The starting design is an 86-residue minibinder that lays its four strands against a portion of intraflagellar transport protein 122 homolog from Dreissena polymorpha. All structures and binding outcomes here come from computation, not measurement.

Target sequence: MLLCFAVYKCAVSPTGDRLYITSYYKNKLLTLARDGTLLATYSDPALEWPHGLHVTPAGQVLVCGHRPHTVLQVGWKGESKLATLATKKEGVMWPLSVCYSSTTSSIIVGLDWDNNILVFRVE

Starting binder: GKIIVAEVFKDDDDDDDGDKWYDLLAVVYDKDDNSFSAYHRFVTESEFEDLLKEAESGSEEEKVKFKAFKEAIDSGDFDEVIIVIE

The binder's Val5, Val27, Tyr29 and Phe36 cover a largely nonpolar patch formed by the target's Cys10, Val12, Leu19 and Ile21. Its Phe9, Asp23 and Leu25 gather around target Tyr25, while its Glu7 and Glu80 pair with target Lys9 and Lys28. Each variant is compared with the baseline, the best design so far, and all mutations are in the binder.

The first variant has aspartate in place of Glu80, a loop residue that hydrogen-bonds to target Ser23, pairs with Lys28 and touches Lys26 and Leu30. It comes out ahead in the prediction and becomes the baseline. Asp80 keeps only the Ser23 and Leu30 contacts, while the binder's Glu7 trades its bond to target Ser23 for bonds to the Tyr24 and Tyr25 backbone. That rearrangement may outweigh the lost salt bridge.

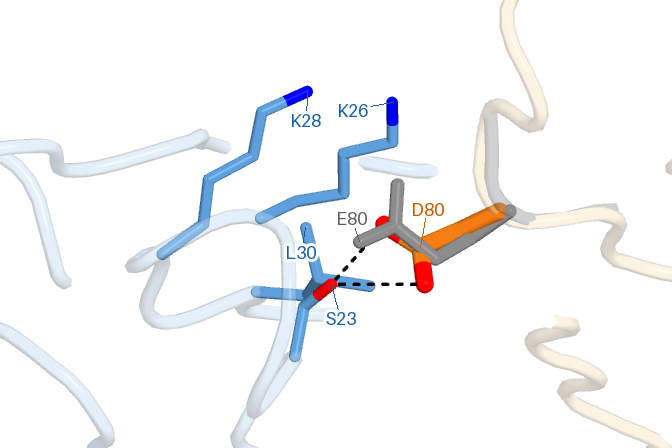
Aspartate in place of Glu80 near target Ser23, Lys26, Lys28 and Leu30, with the old side chain gray, the new one orange and target residues blue. Dashes in these pictures mark polar contacts in a single prediction; some don't hold up in repeat predictions, and the text doesn't count them.

Next come tryptophan in place of Asp23 and alanine in place of Leu25, both contacts of target Tyr25, with isoleucine in place of Asp77, whose backbone bonds to target Lys26, and glutamate back in place of Asp80. The calculation disfavors the set. Trp23 only grazes target Tyr25, Ala25 moves to Tyr8, and the Lys26 bond disappears. Uncovering the tyrosine may be costly, though the variant also undoes the earlier gain at position 80.

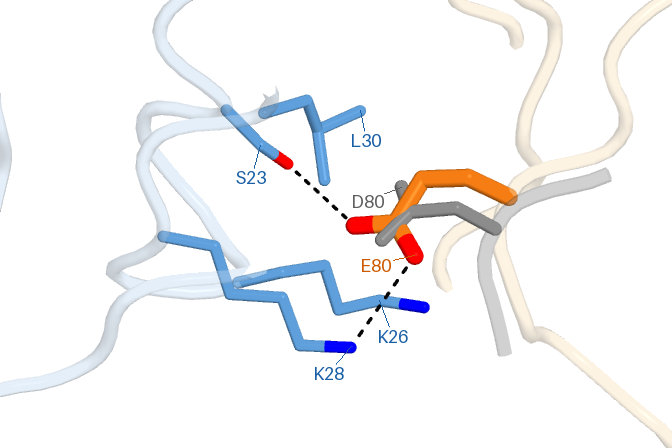
Glutamate in place of Asp80, with target Ser23, Lys26, Lys28 and Leu30.

Three nonpolar strand residues change together: valine in place of Ile3, which rests on target Gly36, isoleucine in place of Val27, on Lys9 and Cys10, and valine in place of Phe36, spanning Cys10 to Val12. The combination is expected to hurt. Val3 keeps its contact and Ile27 shifts toward target Ile21, but Val36 reaches only Cys10, suggesting that the patch needs a larger side chain.

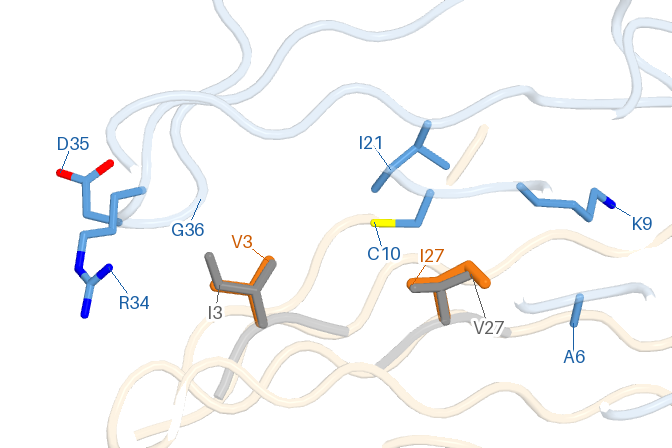
Valine in place of Ile3 and isoleucine in place of Val27, near target Lys9, Cys10, Ile21 and Gly36.

Another variant combines tryptophan in place of Tyr29, which lies on target Val12 and Leu19, leucine in place of Phe36, and glutamine in place of Asp80, beside target Ser23 and Leu30. The prediction is essentially unchanged, and the baseline stays. Trp29 adds target Arg18 and Arg34, Leu36 adds Leu19, and Gln80 preserves the Ser23 bond. Broader contact brings no net gain, perhaps because the binder's Glu7 loses its bonds to the target backbone.

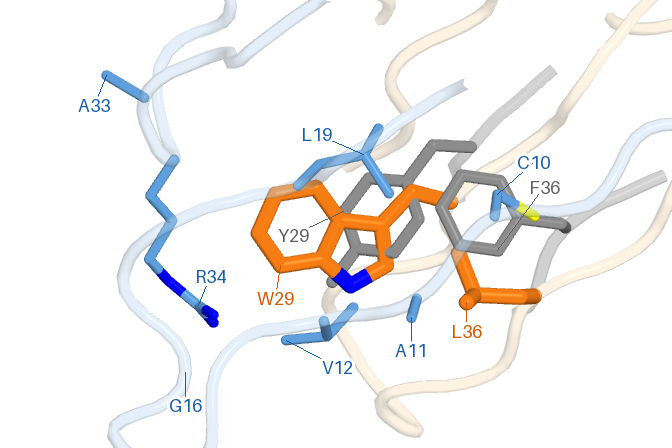
Tryptophan in place of Tyr29 and leucine in place of Phe36, near target Cys10, Val12, Leu19 and Arg34.

Glutamate in place of Asp77 lengthens a loop residue that bonds to target Lys26 through its backbone. The calculation shows no real preference, so Asp77 stays. The bond persists, as one might expect when the side chain takes no part in it.

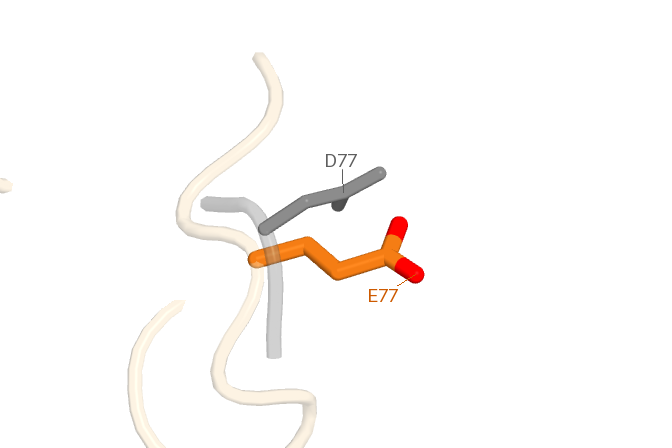
Glutamate in place of Asp77, with no target residue near enough to draw.

The next variant has aspartate in place of Glu7, which pairs with target Lys9 and contacts Ser23 through Tyr25. It also has tryptophan in place of Phe36, over target Cys10 to Val12, and serine in place of Ala38, which has no steady contact. The calculation favors it, and all three mutations enter the baseline. Asp7 switches to target Lys26, Trp36 lies against Lys9 and Cys10, and Ser38 brushes Tyr8. Trp36 also hydrogen-bonds to the target's Cys10 backbone, which phenylalanine's ring cannot do. This may contribute, but no mutation is tested alone.

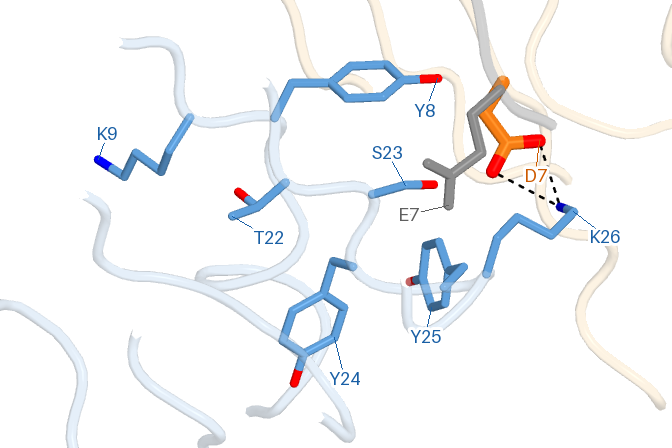
Aspartate in place of Glu7, with target Lys9, Ser23, Tyr25 and Lys26.

Isoleucine in place of Asp23 alters a second-strand residue that both touches and hydrogen-bonds to target Tyr25. The variant comes out level in the prediction and is not kept. Ile23 still leans on the tyrosine, so the hydrogen bond seems dispensable when nonpolar contact remains.

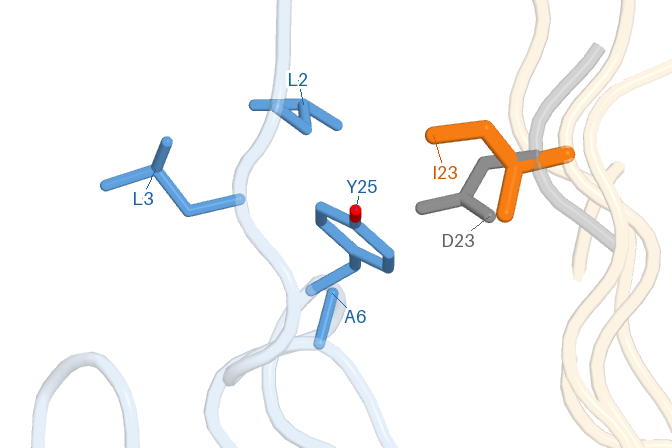
Isoleucine in place of Asp23, near target Leu3, Ala6 and Tyr25.

Three strands are then altered at once, with lysine in place of Val5, which touches target Tyr8 and Ile21, isoleucine in place of Tyr29, on Val12 and Leu19, and phenylalanine in place of His40, on Cys4 and Val7. This variant comes out far behind in the prediction. No reliable binding arrangement emerges. Burying a charge at position 5 is one plausible cause, but the three effects cannot be separated.

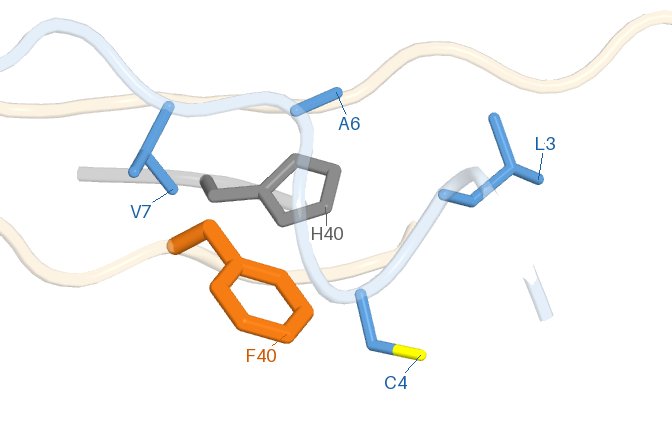
Phenylalanine in place of His40, overlaid on the baseline pose near target Leu3, Cys4, Ala6 and Val7.

Target Tyr8 is the shared partner of the next four sites. The variant has aspartate in place of Val5 and alanine in place of Val27, both also touching target Ile21, glutamine in place of Ala6, whose backbone bonds to the tyrosine, and asparagine in place of Asp80, which bonds to it and to Ser23. It is strongly disfavored by the calculation. The binder's placement becomes uncertain, possibly because an added charge and a smaller side chain spoil the nonpolar cover around the tyrosine.

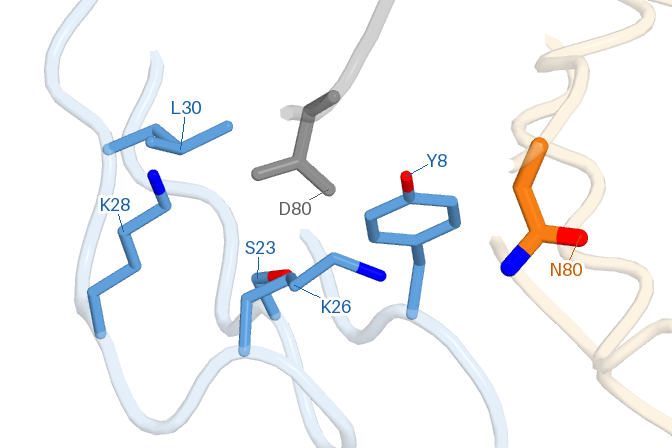
Asparagine in place of Asp80, overlaid on the baseline pose near target Tyr8, Ser23, Lys28 and Leu30.

Phenylalanine in place of Val84 enlarges a fourth-strand residue that only skims target Asp35 and Gly36. It is expected to hurt badly. Phe84 makes no lasting target contact, and so small a loss does not explain the result. The ring may disturb the binder's own packing.

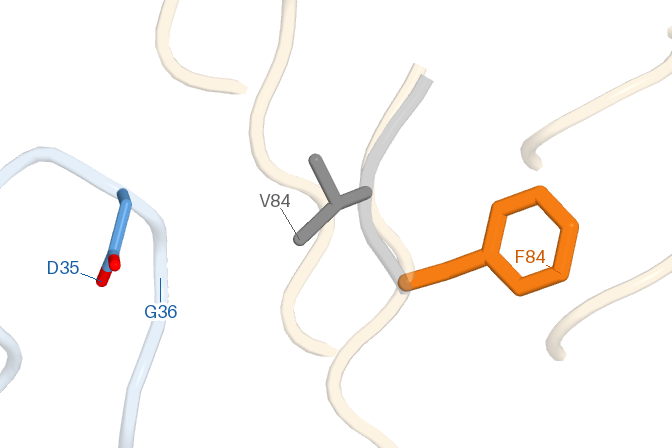
Phenylalanine in place of Val84, beside target Asp35 and Gly36.

Phenylalanine in place of Ala26 and valine in place of Ser38 change two residues that lightly touch target Tyr8. They come with arginine in place of Lys31, whose backbone bonds to target Arg34, and tyrosine in place of Asp79, the salt-bridge partner of target Lys28. The prediction puts this variant far behind. With no dependable model of the complex, crowding near the target's Tyr8 and loss of the charge pair are only candidate explanations.

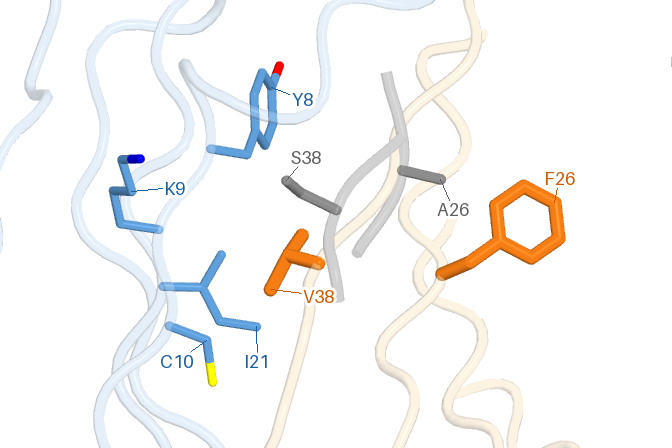
Valine in place of Ser38 and phenylalanine in place of Ala26, near target Tyr8, Lys9, Cys10 and Ile21.

The following variant has valine in place of Phe9, on target Tyr25, and isoleucine in place of Tyr29, on Val12 and Leu19. In the loops it has asparagine in place of Asp17, which has no steady contact, and tyrosine in place of Phe78, which grazes target Lys26. These mutations are expected to help, and all four join the baseline. Val9 keeps its contact, Asn17 stays clear, and Tyr78 gains a backbone bond to target Lys26. Ile29 settles among target Cys10, Leu19 and Ile21, where a branched nonpolar side chain may fit well, though the gain belongs to the set. Its presence here points to Lys5 or Phe40 as the likelier trouble in the earlier Ile29 variant.

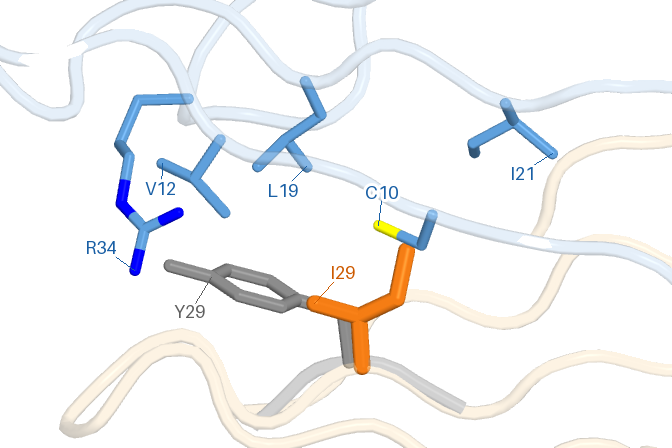
Isoleucine in place of Tyr29, among target Cys10, Val12, Leu19 and Ile21.

Glutamine in place of Leu25 puts an amide in the second strand, where leucine touches target Ala6, Tyr8 and Tyr25. The calculation disfavors it. Gln25 still reaches both tyrosines, but the binder's Trp36 and Ser38 lose their bonds to the target backbone. A polar group probably suits this aromatic setting poorly and shifts the adjacent strand.

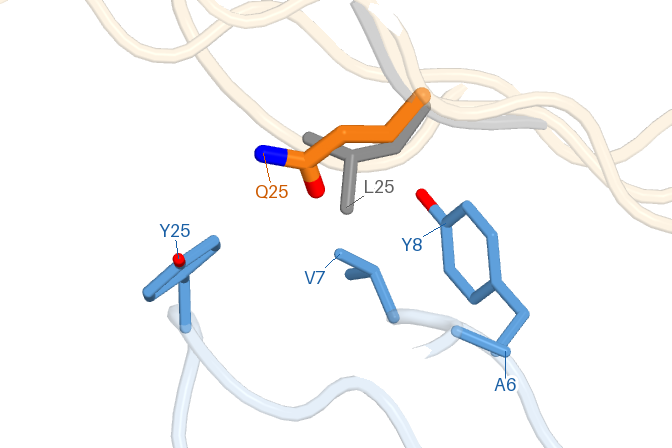
Glutamine in place of Leu25, with target Ala6, Val7, Tyr8 and Tyr25.

Tyrosine in place of Asp79, the partner of target Lys28, is now tested alone. It comes out behind in the prediction. Tyr79 merely brushes target Lys26, and the binder's Ile82 loses contact with target Leu32. The missing salt bridge is a likely cause, and may account for part of the earlier Tyr79 variant's larger drop.

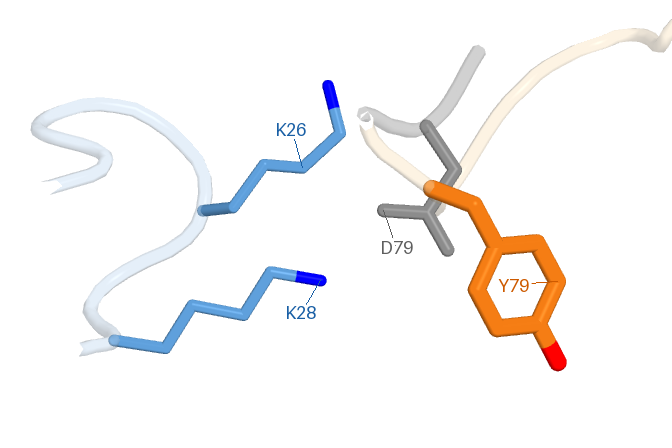
Tyrosine in place of Asp79, beside target Lys26 and Lys28.

Another combination has lysine in place of Ile3, on target Gly36, methionine in place of Asp32, which skims target Arg34, and leucine in place of His40, which touches target Leu3, Ala6 and Val7 and bonds to the Ala6 backbone. It is heavily disfavored by the calculation. No trustworthy pose results. Leucine's side chain cannot hydrogen-bond and lysine adds charge at a nonpolar contact, so either could be responsible.

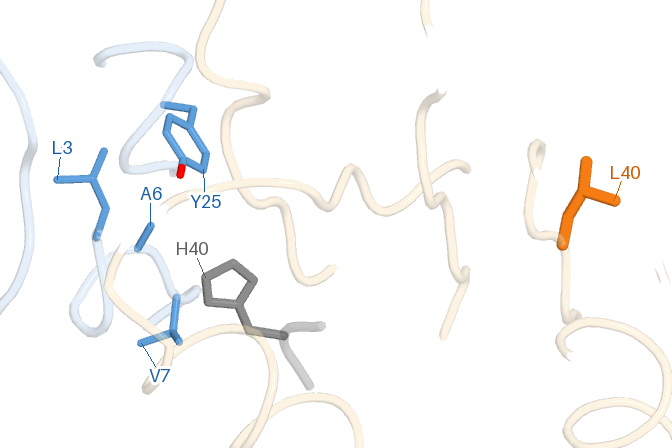
Leucine in place of His40, overlaid on the baseline pose near target Leu3, Ala6, Val7 and Tyr25.

Glutamate in place of Asp79 keeps the negative charge opposite target Lys28 and adds one carbon. The variant comes out far behind in the prediction. Glu79 forms no salt bridge and only grazes target Lys26, while the binder's His40 loses target Val7. Geometry seems to matter as well as charge, though the contacts do not explain why glutamate fares worse than tyrosine.

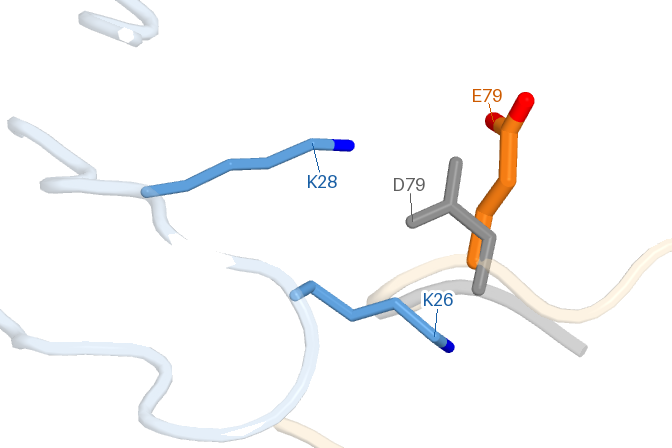
Glutamate in place of Asp79, beside target Lys26 and Lys28.

The best design is therefore the baseline carrying Asp7, Val9, Asn17, Ile29, Trp36, Ser38, Tyr78 and Asp80. It comes out far ahead of the start in the prediction, with a confidently modelled interface.

Final binder: GKIIVADVVKDDDDDDNGDKWYDLLAVVIDKDDNSWSSYHRFVTESEFEDLLKEAESGSEEEKVKFKAFKEAIDSGDYDDVIIVIE

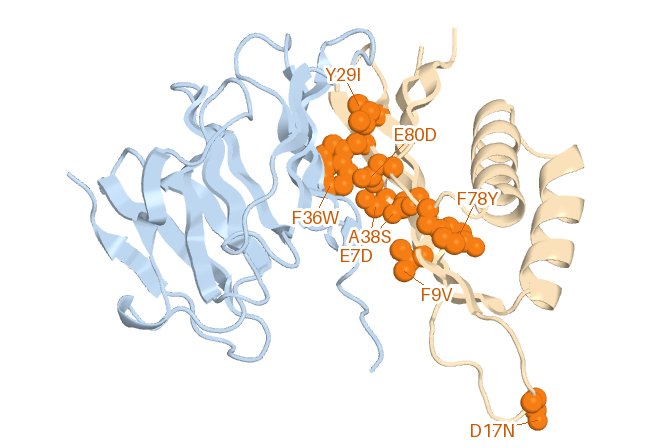
The final complex, with the target pale blue, the binder pale orange and side chains that differ from the start as orange spheres.

For this target, the predictions favor nonpolar cover bordered by short acidic side chains. The binder's Val5, Leu25 and Val27 surround target Tyr8, Val9 and Leu25 meet Tyr25, and Ile29 covers Cys10, Leu19 and Ile21. In the third strand, Trp36, Ser38 and His40 hydrogen-bond to the target backbone, although support for each comes only from combined mutations. Aspartates at binder positions 7, 79 and 80 pair with target Lys26 and Lys28 in the final model, and single mutations favor aspartate over glutamate at both 79 and 80. Position 23 tolerates isoleucine, and position 77 glutamate.

The calculation argues most directly against glutamine at binder position 25, tyrosine or glutamate at 79, and phenylalanine at 84. Less certainly, it disfavors charge at 3 or 5, valine at 36, and nonpolar replacements for His40.